# Side-chain swaps in an antibody against liver-type fatty acid-binding protein

A surface that mixes nonpolar and charged groups poses a chemical problem: a binder must cover the former without cutting the latter off from water or polar partners. This site on liver-type fatty acid-binding protein presents both, across helices, strands and loops.

Target sequence: MAFNGKYELQSQENLEAFMKAIGFPDDLIQKGKDVKSVTEFVQNGNHFVVTTTSGPRVQRNEFTVGEEAELETMTGEKIKTTVNLVDGKLVANLKGVTSVTEVSGDLLIDVLTLNDIVFKRTSKRI

Starting antibody Fv: VH: EVQLVQSGAEVKKPGASVKVSCKASGYSFYMYLIHWVRQAPGQGLEWIGGIEPQFDFTIYRRKFQGRVTMTADTSTSTVYMELSSLRSEDTAVYYCARNFFGALEYWGQGTLVTVSS VL: DVQVTQSPSSLSASVGDRVTITCRSSQSYNKDDGYNFLSWYLHKPGKAPQLLIYEVSKRASGVPDRFSGSGSGTDFTLTISSLQPEDFATYYCMQNYNGPLTFGQGTKVEIK

Binder residues are marked HC (heavy chain) or LC (light chain), and unmarked residues belong to the target. Numbering runs sequentially along each chain. All structures and binding effects come from computation, not measurement. Each mutant is built on and compared with the reference, the best design so far.

## HC Y27E + HC F55L

HC Y27 initially rests against K78, and HC F55 against V35 and S54. The double mutant scores far above the start and becomes the reference.

HC E27 forms a salt bridge with K78, while HC L55 meets the helix residues L28 and G32. The binder shifts, and HC D56 gains a backbone hydrogen bond with K31. Charge pairing and a better nonpolar fit are both plausible causes, but neither swap is tested alone.

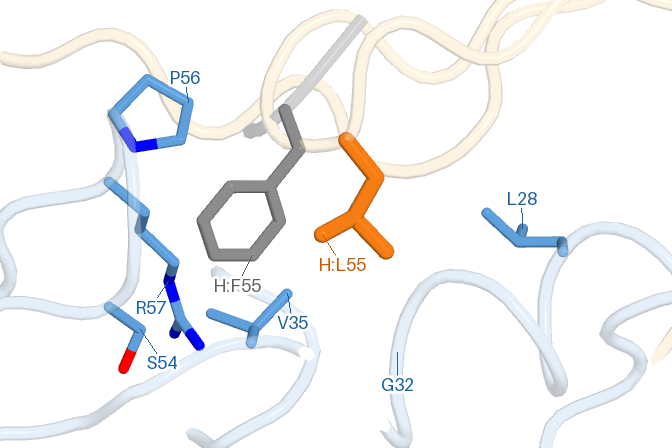
HC F55L is shown with the old side chain gray, the new one orange, and target residues including L28, G32 and V35 blue. Throughout, dashed lines are the polar contacts of just the one model drawn; the discussion ignores those that don't recur across predictions.

## HC Y30K + HC Y32E

Charges replace two rings: HC Y30, which touches E72, and HC Y32, which touches R57 and T75. The predicted loss is large.

No reliable binding arrangement emerges, so contacts cannot explain the result. Placing opposite charges near E72 and R57 is apparently not enough.

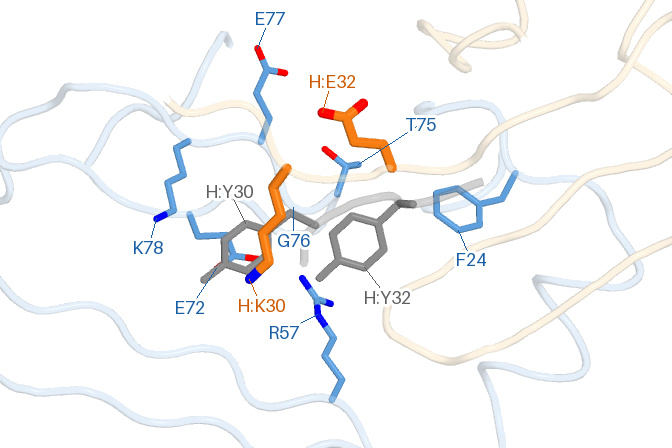
HC Y30K + HC Y32E appears near target R57, E72 and T75.

## LC N98D

LC N98 lies against D26 and hydrogen-bonds to its backbone and side chain. With aspartate here, the mutant is predicted to bind more weakly.

The backbone bond survives, but two carboxylates now sit close together. Trading an amide donor for charge repulsion probably explains the loss.

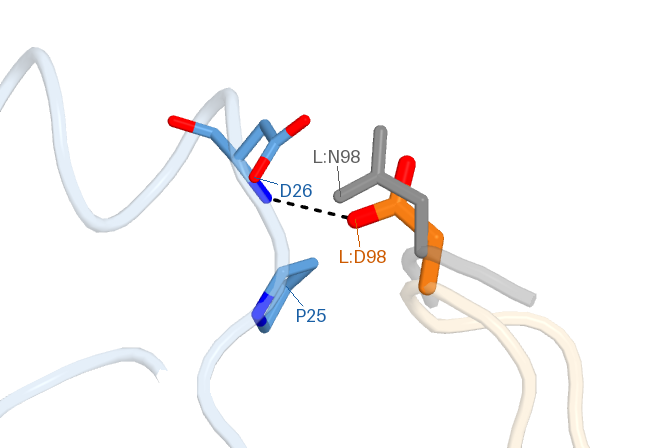
LC N98D is drawn beside target P25 and D26.

## HC R98Q

HC R98 contacts the loop residue G76. Swapping it for the shorter, neutral glutamine gives a far poorer predicted binder.

The model cannot place this mutant with confidence. Arginine's reach, or its charge near E77, may matter, although the mechanism remains uncertain.

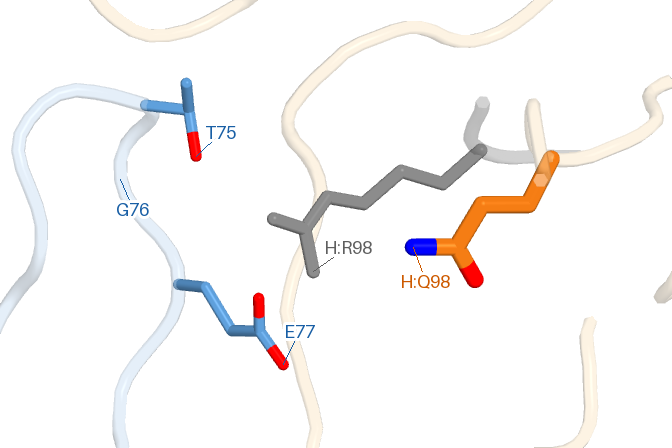
HC R98Q is shown with target T75, G76 and E77.

## HC S28E + LC Y35W

HC S28 only grazes K78, while LC Y35 covers K20 and A21. Together, these swaps score far below the reference.

There is no dependable complex to inspect. The added acid or the larger ring could be responsible, and their effects cannot be separated.

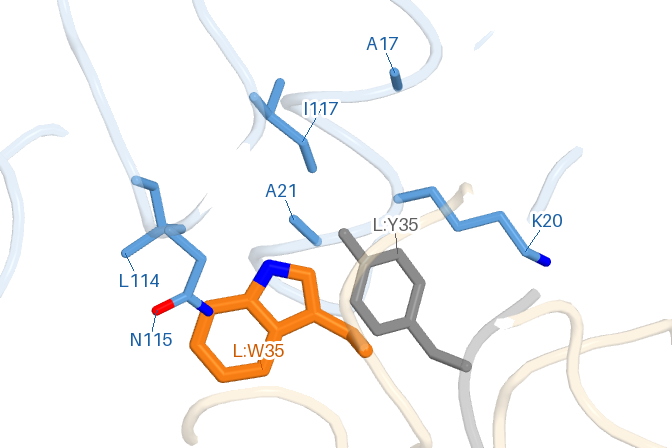
LC Y35W appears among target K20, A21 and I117.

## HC F101L

The ring of HC F101 contacts two nonpolar residues, I22 and L114. Leucine in its place is expected to hurt.

HC L101 keeps I22 but loses L114. The binder also shifts, gaining contacts with F24 and P56 while giving up packing against L28. The larger ring seems better able to span the I22 and L114 patch.

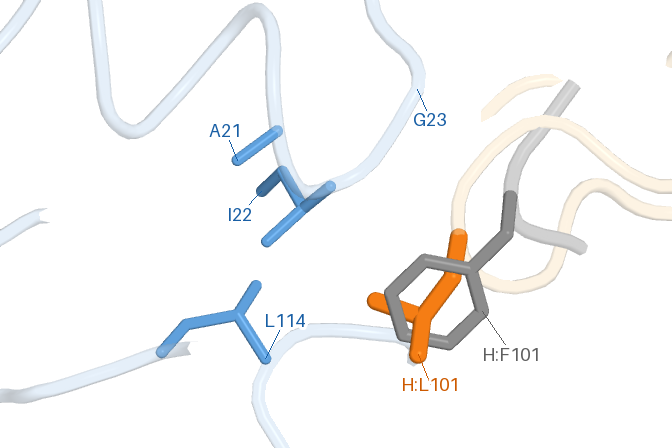
HC F101L is drawn with target I22, G23 and L114.

## HC S28I + LC N96S + LC G99S

The original residues make only glancing contacts: HC S28 with K78, LC N96 with G23, and LC G99 with P25. This mutant is predicted to bind far more weakly.

Its placement is uncertain, and no single swap can be blamed. Residues with little target contact may still shape the binder's loops.

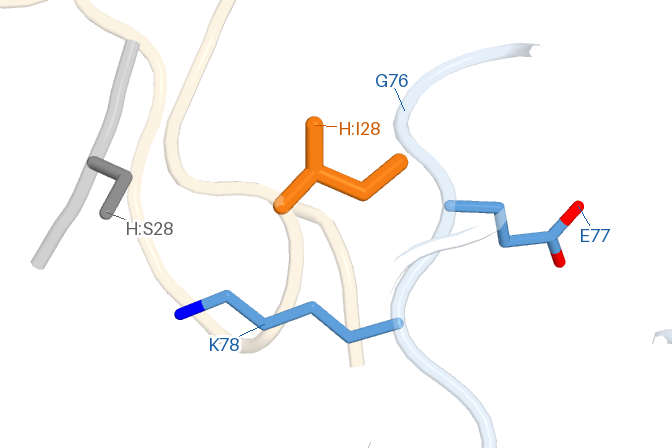
HC S28I is overlaid on the reference pose near target G76, E77 and K78.

## HC S28H + HC Y32K + HC F101S

HC S28 brushes K78, HC Y32 lies against R57 and T75, and HC F101 spans I22 and L114. Changing all three brings a large predicted loss.

No convincing complex results. Removing the HC F101 ring is a reasonable suspect, given the leucine mutant, but the other swaps may contribute.

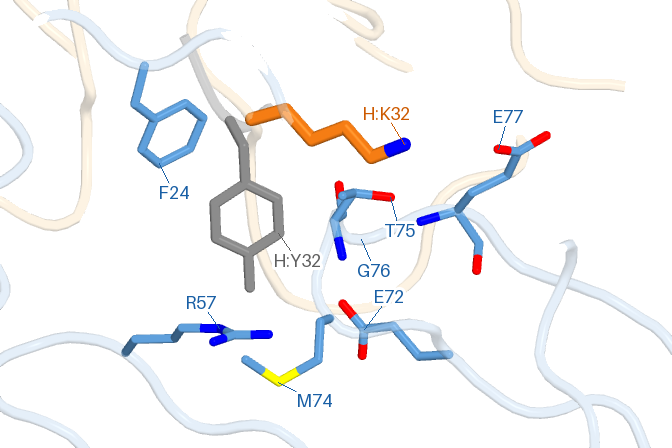
HC Y32K is overlaid on the reference pose near target R57, M74 and T75.

## HC Y32S

Serine replaces the HC Y32 ring that contacts R57 and T75. The mutant is predicted to bind far more tightly and becomes the reference.

HC S32 scarcely reaches T75, but its neighbors gain contacts. HC G26 and HC S28 form backbone-to-backbone hydrogen bonds with K78 and G76, respectively, and HC Y30 meets V58. Removing bulk probably lets the loop settle against the target. The earlier glutamate and lysine replacements are larger, charged and accompanied by other swaps, so they do not test this idea.

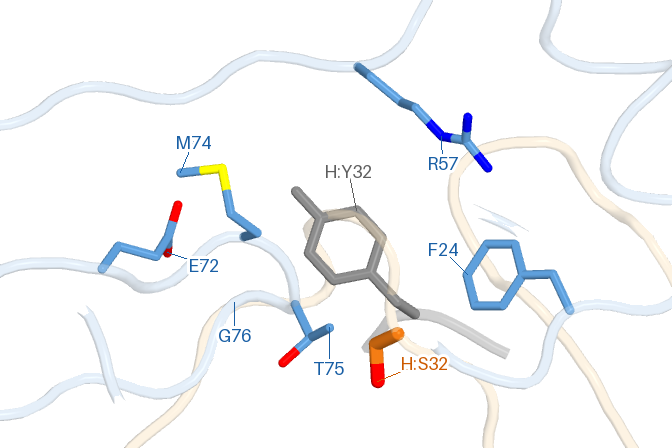
HC Y32S is shown with target R57, T75 and G76.

## HC Q54Y + HC F57Y

HC Q54 rests on R57, and HC F57 sits among P25, D27, L28 and K31. With tyrosine at both positions, the mutant scores below the reference.

Both keep their contacts, and HC Y57 adds a hydrogen bond to D27. However, the backbone bonds from HC G26 and HC S28 disappear, which may outweigh the local gain.

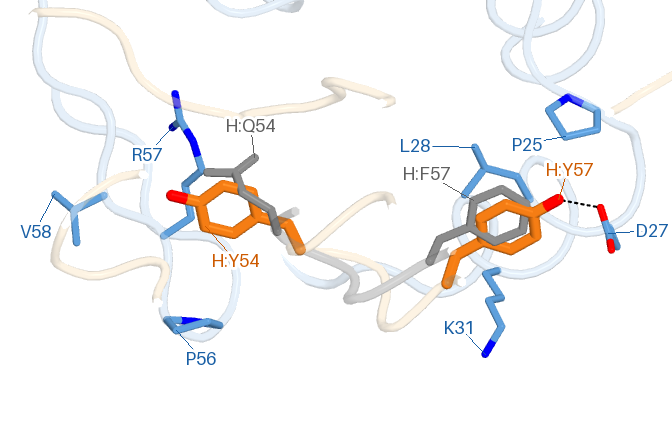
HC Q54Y + HC F57Y appears with target D27, K31 and R57.

## HC F100Y

HC F100 lies against K95, and this swap adds a hydroxyl to its ring. The result is a poorer predicted binder.

The K95 contact persists. Elsewhere, HC Y30 loses M74, HC L55 loses its backbone bond with K31, and HC E52 trades L28 for F24. The cost may be indirect, since the local contact does not explain it.

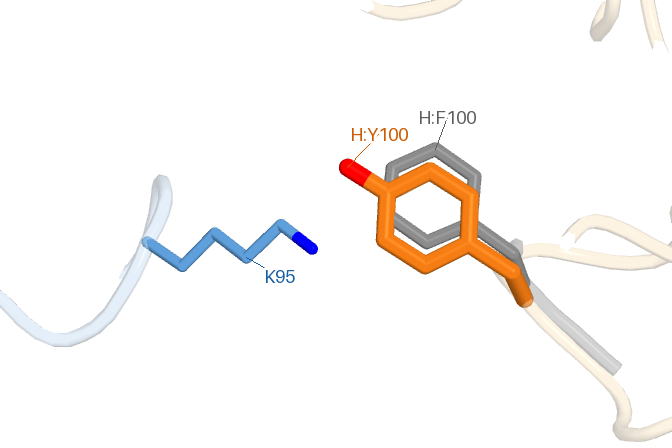
HC F100Y is drawn beside target K95.

## HC L55E

In the current reference, HC L55 contacts K31, P56 and R57 and has a backbone hydrogen bond with K31. Glutamate here is expected to hurt greatly.

HC E55 merely skims V35 and pairs with neither basic residue, while HC Y30 loses V58 and Q59. This spot appears to favor nonpolar packing against proline and the hydrocarbon portions of lysine and arginine.

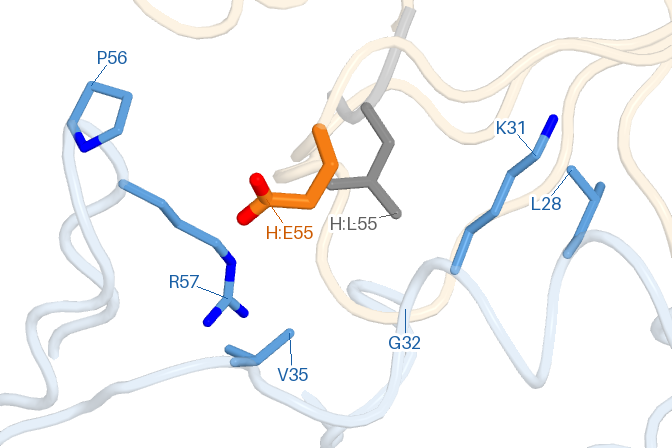
HC L55E is shown among target K31, V35, P56 and R57.

## HC F57Y + LC Y35F + LC N96L

HC F57 contacts P25, D27, L28 and K31, LC Y35 now rests on I117, and LC N96 hardly reaches G23. The mutant scores above the reference and replaces it.

HC Y57 keeps its packing and bonds to D27, LC F35 covers both A21 and I117, and LC L96 settles against G23. HC G102 also gains a backbone-to-backbone bond with I22. Closer nonpolar packing may complement the new hydrogen bonds, but no swap earns sole credit, and HC F57Y also occurs in a lower-scoring mutant.

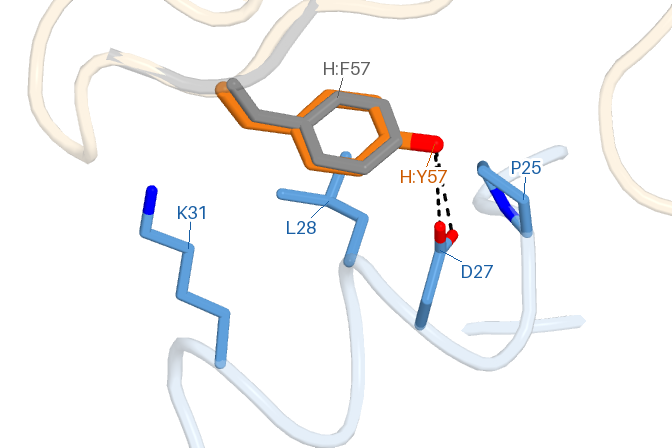
HC F57Y appears with target P25, D27, L28 and K31.

## HC G26A + HC F100I

HC G26 shares a backbone hydrogen bond with K78, and HC F100 contacts K95. Swapping both produces a large predicted loss, so the reference stands.

HC A26 only brushes E72 and K78, HC I100 contacts E77 instead of K95, and HC S28 loses its bond with G76. Alanine may restrict a backbone shape that glycine allows, or branched isoleucine may fit poorly where a flat ring sits.

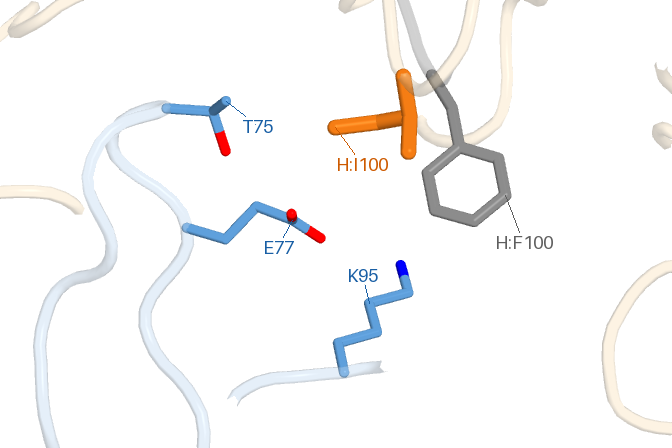
HC F100I is drawn with target T75, E77 and K95.

## The resulting interface

The best design carries HC Y27E + HC Y32S + HC F55L + HC F57Y + LC Y35F + LC N96L. It scores far above the start, and its interface is modelled with confidence.

Final sequence: VH: EVQLVQSGAEVKKPGASVKVSCKASGESFYMSLIHWVRQAPGQGLEWIGGIEPQLDYTIYRRKFQGRVTMTADTSTSTVYMELSSLRSEDTAVYYCARNFFGALEYWGQGTLVTVSS VL: DVQVTQSPSSLSASVGDRVTITCRSSQSYNKDDGFNFLSWYLHKPGKAPQLLIYEVSKRASGVPDRFSGSGSGTDFTLTISSLQPEDFATYYCMQLYNGPLTFGQGTKVEIK

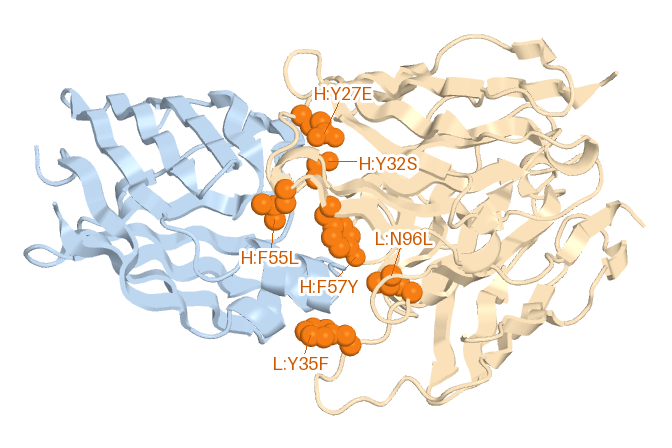
The final complex shows the target in pale blue, the binder in pale orange, and side chains that differ from the start as orange spheres.

Along target G76 to K78, the predictions favor close backbone pairing, with glycine at HC 26, serine at HC 28 and a small, neutral serine at HC 32. HC E27 is retained, although its early salt bridge is not among the final contacts. Nearby, arginine is preferred to glutamine at HC 98, where it ends up hydrogen-bonded to T75.

Around the helices and adjoining loops, the predictions favor nonpolar packing: phenylalanine at HC 101 across I22 and L114, and leucine at HC 55 against K31, P56 and R57. HC Y57, LC F35 and LC L96 are supported as a group. Phenylalanine also suits HC 100 beside K95, and a neutral amide suits LC 98 beside D26.

The predictions argue against an acid facing D26, a carboxylate at HC 55, a smaller side chain at HC 101, and added contacts that come at the expense of the backbone bonds with G76 and K78.